# Side-chain replacements in a minibinder against a Roseateles DUF6916 protein

The binder covered a patch of β-strands and neighbouring loops on a DUF6916 family protein from Roseateles. This surface mixed aromatic and aliphatic side chains with charged groups and exposed backbone. The 76-residue helical minibinder met it mainly through helices 1 and 3.

Target sequence: MEPSYPQHQTFAPLLGERFELQYAGGETLSAELIEARPLGKAWLEGGRAPFSLLFKGPSAPALPQQIFRLAHPALQALDVFLVPVEAHADGVRYEAVFN

Starting binder: HLSPEERRELANRLILELRNEIFDAVYELIEAGDPDIIEILKEYIRELRRVGRENRVSEVTVEQAVGYLIVIVARN

The two are predicted to dock like this:
Amino acid sequence: MEPSYPQHQTFAPLLGERFELQYAGGETLSAELIEARPLGKAWLEGGRAPFSLLFKGPSAPALPQQIFRLAHPALQALDVFLVPVEAHADGVRYEAVFN
Amino acid sequence: HLSPEERRELANRLILELRNEIFDAVYELIEAGDPDIIEILKEYIRELRRVGRENRVSEVTVEQAVGYLIVIVARN
């Protein structure tokens, strides 16, 4: 079954929870959802209201932008783009933008 | 004959590679100050969506690739 297209409200109740991010070779990385933010009106005609998520993963490894399989018990698995946007001593922040 | 999982991974890799190529082209247009960048971006988005449909890539995955391209243009 294909997953439903998520909305900002899909993720808002999961703020502060940990997600598993599966990447190359079946490896996984645990990251905390630290921000779910609406980005205003649809950017393109006929589009959805965009939003962003910010995940905090460990400081190492710092992974490049790629498609991860995002998993959480409350969700069907999703293949999502994450882009590292900041690296801090306490972890790397990854952004997902939903259009 | 690929498994459903192998087919999904191959299709996702195709979209990632195409998005990366588009990203590079868009970045060069931003740096050049190309006056047609918005129309060119729209054409790239249509192509990315078409390739996604043809290869049965999840709408979620395709639209996130699209969203990221829009964000990079909007932030520059």
């Amino acid at each position: 079954m294909e997953p439903s297209y998520p909305q900002h409200q899909t993720f808002a109740p999961l703020l502060g929870e940990r997600f598993e991010l599966q990447y190359a070779g079946g490896e996984t990385l645990s990251a905390e959802l630290i921000e779910a933010r609406p980005l205003g009106k649809a950017w393109l005609e006929g589009g959805r209201a965009p939003f962003s998520l910010l995940f905090k993963g460990p400081s190492a490894p710092a992974l490049p932008q790629q498609i991860f399989r995002l998993a959480h018990p409350a969700l069907q698995a999703l293949d999502v783009f994450l882009v590292p946007v900041e690296a801090h001593a306490d972890g790397v922040r990854y952004e997902a933008v939903f259009n | 004959h690929l498994s459903p999982e192998e087919r999904r991974e191959l299709a996702n890799r195709l979209i990632l590679e195409l998005r990366n190529e588009i990203f590079d082209a868009v970045y060069e247009l931003i740096e050049a100050g190309d006056p047609d960048i918005i129309e060119i971006l729209k054409e790239y988005i249509r192509e990315l969506r078409r390739v996604g449909r043809e290869n049965r890539v999840s709408e979620v995955t395709v639209e996130q690739a699209v969203g990221y391209l829009i964000v990079i243009v909007a932030r520059n």

All structures and outcomes here were computed, with the effect of each replacement inferred from a predicted complex rather than measured. Each variant was made from the best design so far and compared with it.

## R19K

R19K was predicted to be binding-neutral and was not kept. In binder helix 1, the arginine had rested on target F81 and hydrogen-bonded to target Q65. Lysine preserved the packing without the hydrogen bond, which suggested that the bond contributed little.

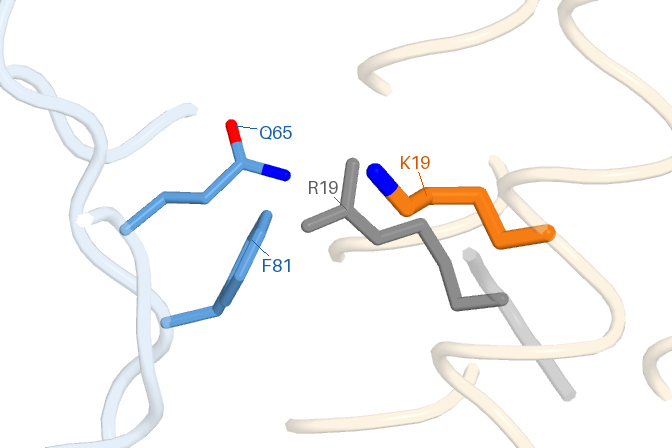
R19K near target Q65 and F81, with the old side chain in gray, the new one in orange and target residues in blue. Dashes in these pictures mark polar contacts in a single prediction; some don't hold up in repeat predictions, and the text doesn't count them.

## Q64R

With Q64R applied, predicted binding fell sharply, and the variant was discarded. This helix 3 glutamine had sat against target V80, F81 and F98 while hydrogen-bonding to the F81 backbone. The variant could not be placed reliably on the target. A long, charged side chain probably did not fit this largely nonpolar site.

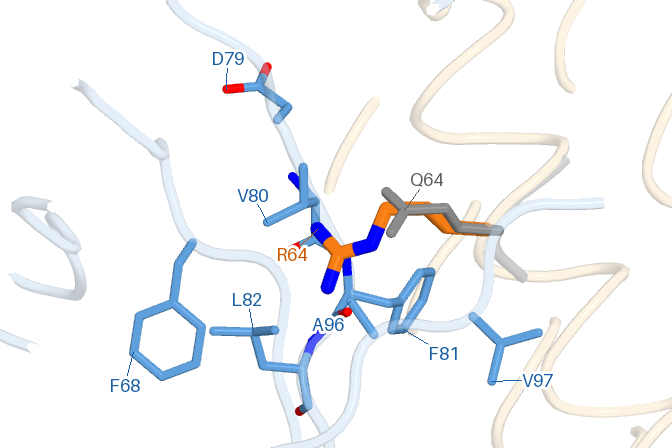
Q64R laid onto the earlier design's pose, near target V80, F81 and V97.

## R8L

For the binder carrying R8L, the modelled association was disfavored, so arginine stayed. Binder R8, in helix 1, lay near target R69, and leucine might have relieved repulsion between their positive charges. Instead, no dependable pose emerged, a result the starting contacts did not explain.

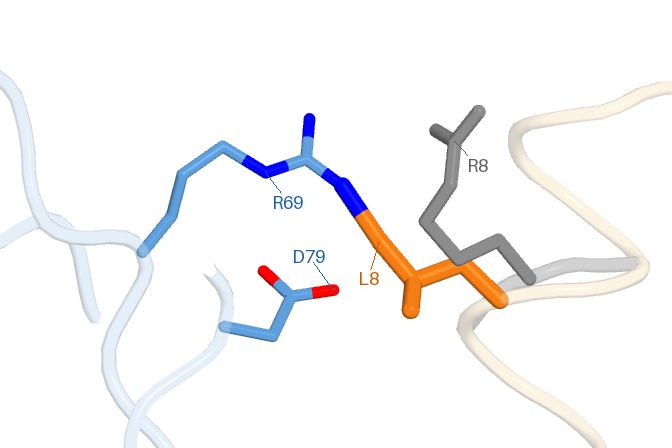
R8L beside target R69 and D79.

## Y68Q

Y68Q was a predicted gain for binding and was carried forward. The helix 3 tyrosine had leaned on target V83, whereas glutamine lay against target F81. Binder V60 also reached target F98, and binder Q64 gained a hydrogen bond to the target V97 backbone, although binder V71 lost touch with V97. Removing the bulky ring may have let the helix settle better on the strands.

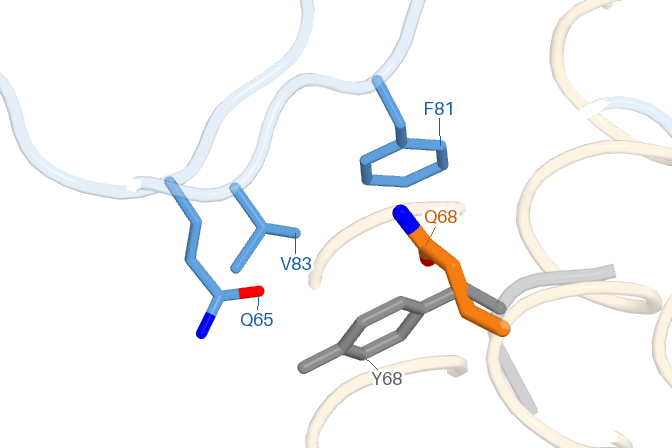
Y68Q with target Q65, F81 and V83.

## E59Y

When E59Y was introduced, computed binding went down, and the variant was dropped. The helix 3 glutamate had packed against target Y5 and formed a salt bridge with target R48. Tyrosine found no stable partner, and the pose shifted. Binder K42, R46 and R49 met the target loop at W43 and L44, while helix 1 lost contacts with target D79 and F81. The large ring seemed poorly suited to this position.

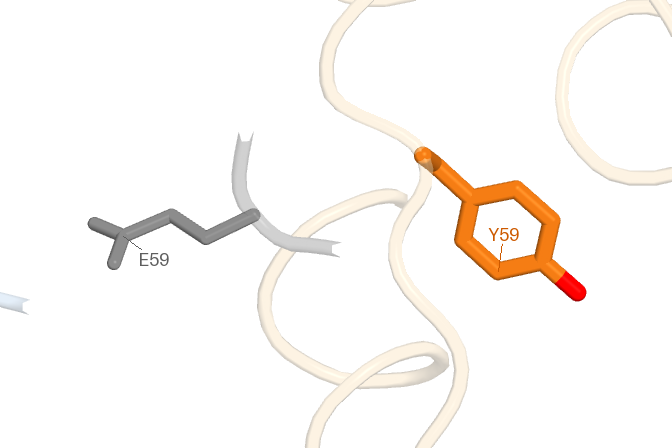
E59Y with the old binder laid onto the new pose and no target residue close enough to draw.

## Q64N

With Q64N, the predicted association was favored, making this the best design so far. Asparagine gave up contact with target F98 but still packed against target V80 and F81 and hydrogen-bonded to the backbone of F81 and V97. Being one methylene shorter, it plausibly satisfied those backbone groups with less crowding.

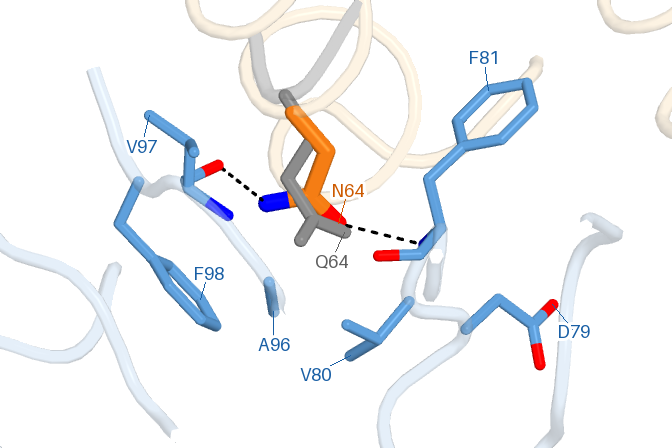
Q64N among target V80, F81, V97 and F98.

## A65M

A65M was a large gain for predicted binding and was retained. This helix 3 alanine had touched only target F81, while methionine extended to target I67 as well. Binder V60 gained packing against target V80, and binder T61 formed a backbone-to-backbone hydrogen bond with target D79. The flexible, nonpolar side chain probably filled spare room, outweighing the loss of hydrogen bonds from binder N12 and R19 to target D79 and Q65, respectively.

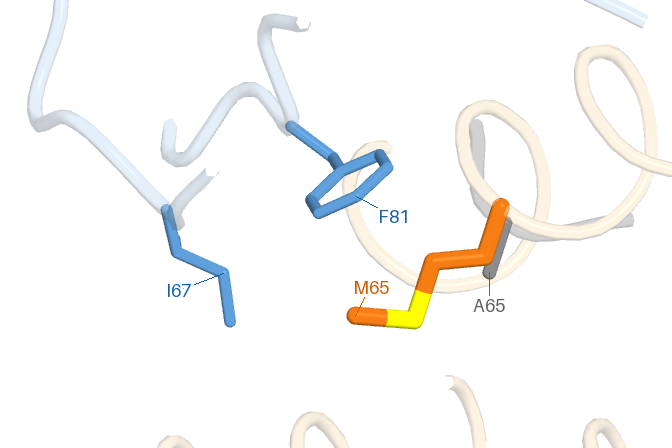
A65M beside target I67 and F81.

## E17R

With E17R applied, modelled binding stayed flat, and the replacement was not adopted. Neither side chain at this helix 1 position made lasting contact with the target, which probably explained why reversing the charge mattered so little. Binder V60 lost contact with target P6 at no evident cost.

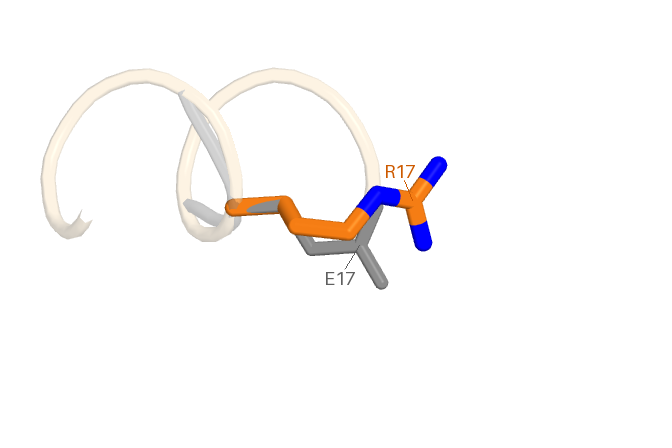
E17R, with no target residue close enough to draw.

## Q68R

For the binder carrying Q68R, the computed association was on par with the best design so far, so glutamine remained. Binder Q68 by then lay against target F81, V83 and V97. Arginine kept only V83 of these, adding a salt bridge to target E95 and a hydrogen bond to its backbone, while binder V71 lost target V97. The new polar contacts may simply have offset the lost packing.

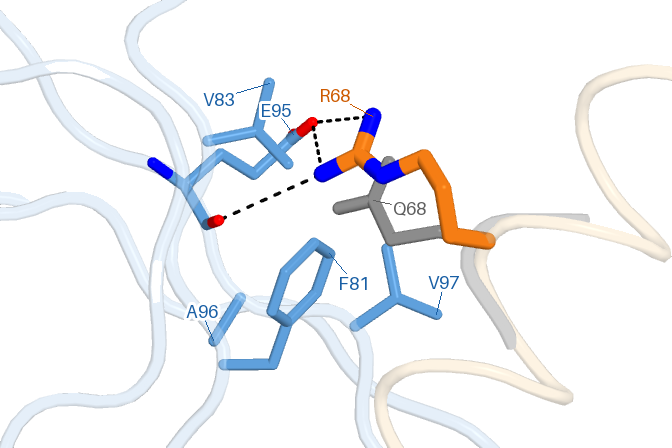
Q68R with target F81, V83, E95 and V97.

## E59D

E59D was neutral for predicted binding and was set aside. The shorter aspartate only grazed target Y5 and no longer paired with target R48. The binder E59 salt bridge therefore looked dispensable, implying that its loss alone had not caused the trouble with tyrosine.

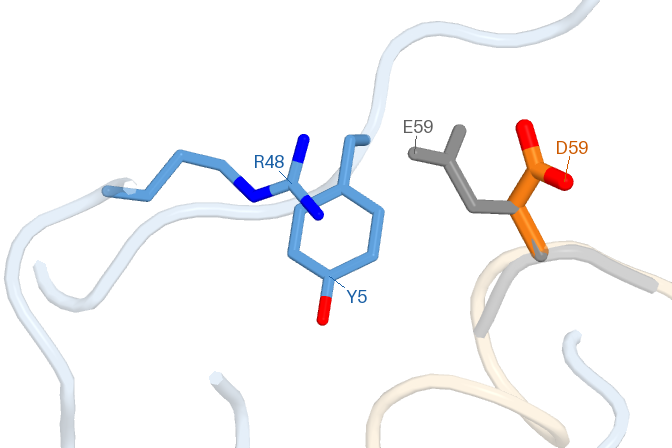
E59D near target Y5 and R48.

## G67S

When G67S was applied, expected binding went down, and glycine was kept. In helix 3, glycine had just brushed target W43, V97 and N99. Serine packed against target W43, V97 and F98 and hydrogen-bonded to N99, as did the backbone of binder E63. However, binder I45, Q68 and V71 lost their packing on target L44, V83 and V97, respectively. Even a small side chain may have wedged the surfaces apart here.

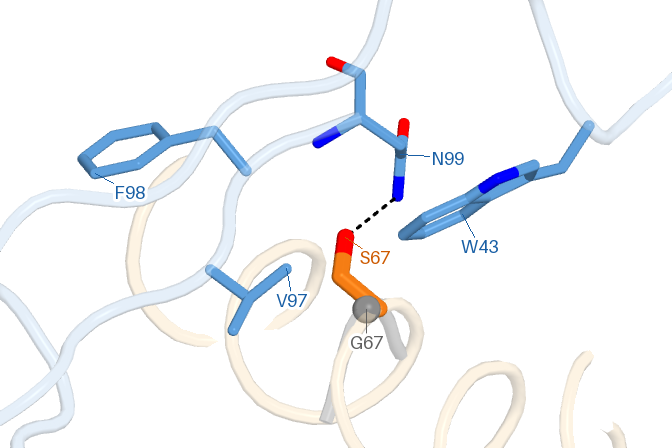
G67S among target W43, V97, F98 and N99.

## N64Q

For the binder carrying N64Q, the predicted association was strongly disfavored, and the reversion was rejected. Glutamine made the same contacts as asparagine with target V80, F81 and V97. The losses lay elsewhere: binder I45 left target L44, binder V60 left target V80, and binder T61 lost its backbone-to-backbone bond with target D79. The last two contacts had arrived with A65M, suggesting that the longer amide prevented that closer seating.

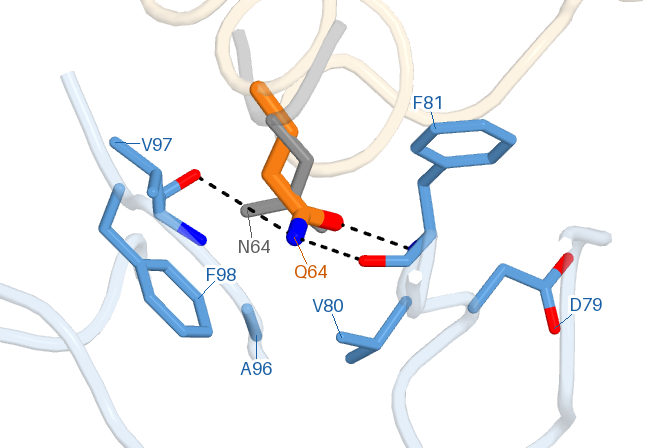
N64Q with target D79, V80, F81 and V97.

## R49M

R49M was computed to be binding-neutral and was not retained. From helix 2, arginine had only skimmed target L44 and N99, and methionine only skimmed L44. Binder I45 lost its contact with L44, but this edge of the interface appeared to carry little weight.

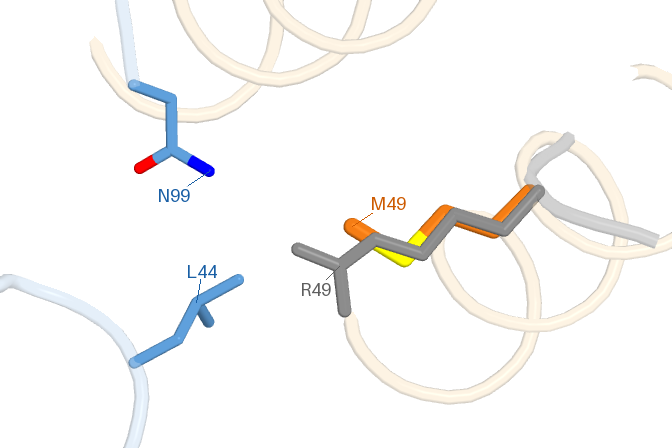
R49M near target L44 and N99.

## I70G

With I70G applied, predicted binding dropped, so isoleucine stayed. Its side chain in helix 3 had covered target W43 and L44. Glycine left only a faint contact with W43, and binder Q68 slipped off target V83. Lost hydrophobic burial was the likely cause, perhaps compounded by glycine's tendency to weaken helices.

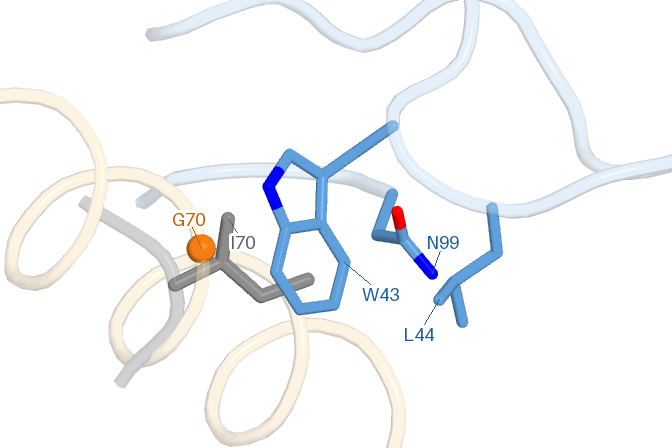
I70G beside target W43, L44 and N99.

## F23H

With F23H, the modelled association was favored, and this became the best design so far. The helix 1 phenylalanine had made no consistent target contact, and histidine only approached target Q65 lightly. Along the same helix, binder N12 regained its hydrogen bond to target D79, L16 packed against target Q66, and N20 hydrogen-bonded to target Q65. Binder V60 lost target P6 and V80. The benefit was probably indirect, through a small adjustment of helix 1.

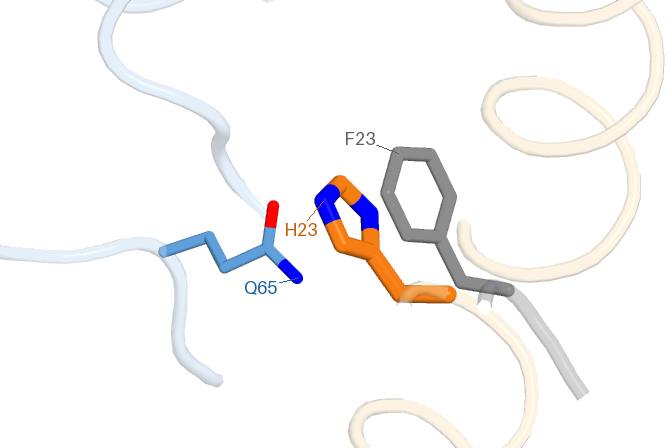
F23H near target Q65.

## N20Y

N20Y was predicted to leave binding essentially unchanged and was not carried forward. In helix 1, asparagine had hydrogen-bonded to target Q65. Tyrosine lay against that residue and bonded to its backbone, while binder L16 reached target I67. The added contacts brought no clear advantage, so this position seemed tolerant of size.

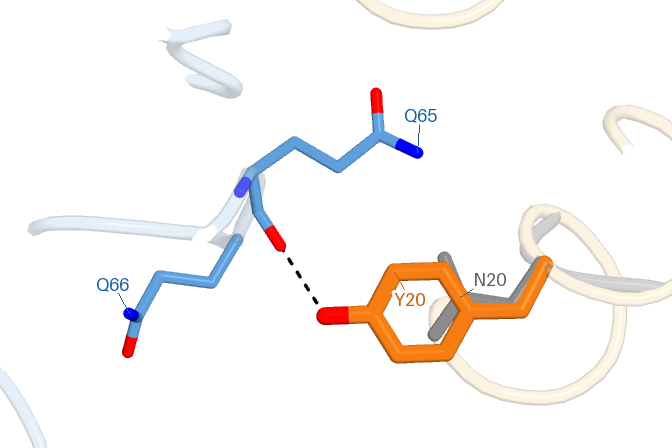
N20Y with target Q65 and Q66.

## E59D in the H23 background

When E59D was applied to the design containing H23, computed binding stayed flat, and glutamate remained. This time aspartate held the salt bridge to target R48 but lost the packing on target Y5. Binder E5 also lost its salt bridge with target R69. Aspartate had thus been tolerated with or without pairing to R48.

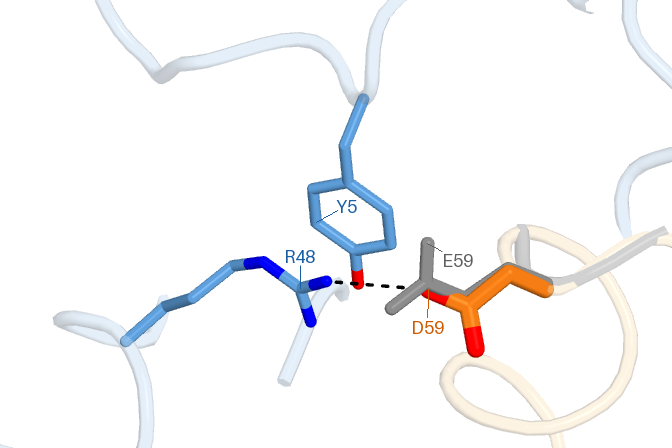
E59D in the H23 background, near target Y5 and R48.

## Q68S

For the binder carrying Q68S, the predicted association matched that of the best design so far, which was left unchanged. Glutamine had packed against target F81, V83 and V97 and by now also bonded to the target E95 backbone. Serine kept only F81. Binder E5 lost its salt bridge with target R69, and binder R75 moved away from the like charge of target R37. Since serine and arginine both matched glutamine, the earlier gain at this position probably came from removing tyrosine.

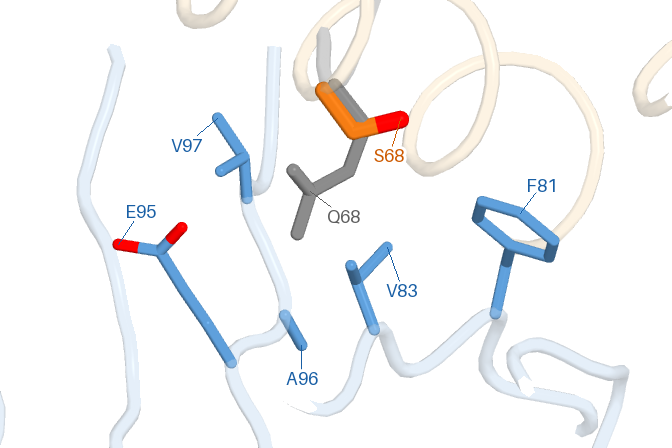
Q68S with target F81, V83, E95 and V97.

## The final design

The best design overall was F23H+Q64N+A65M+Y68Q. Its interface was modelled with confidence, and its predicted binding was far better than that of the starting binder.

Final binder: HLSPEERRELANRLILELRNEIHDAVYELIEAGDPDIIEILKEYIRELRRVGRENRVSEVTVENMVGQLIVIVARN

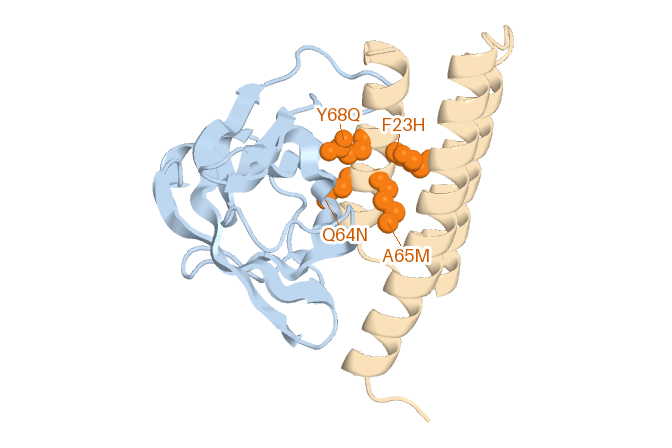
The whole final complex, with the target in pale blue, the binder in pale orange and side chains that differ from the start as orange spheres.

## What this target wants from a binder

The predictions favored a helix 3 seated closely on the target strands. Binder position 64 did best with a short amide, asparagine, bonding to the backbone of target F81 and V97. Position 65 favored methionine across target I67 and F81, position 67 favored glycine, and position 70 favored the hydrophobic bulk of isoleucine against target W43 and L44. Position 68 accepted non-aromatic polar side chains of quite different lengths, and position 59 accepted either acidic residue.

In binder helix 1, the predictions favored histidine over phenylalanine at 23 and retention of R8, which paired with target D79 in the final model. Binder positions 17, 19, 20 and 49 tolerated the replacements tried.

The predictions argued against arginine or glutamine at binder position 64, tyrosine at 59 or 68, serine at 67, glycine at 70 and leucine at 8. Extra hydrogen bonds or salt bridges did not reliably help, and the fit of the whole helix against the target appeared to matter more.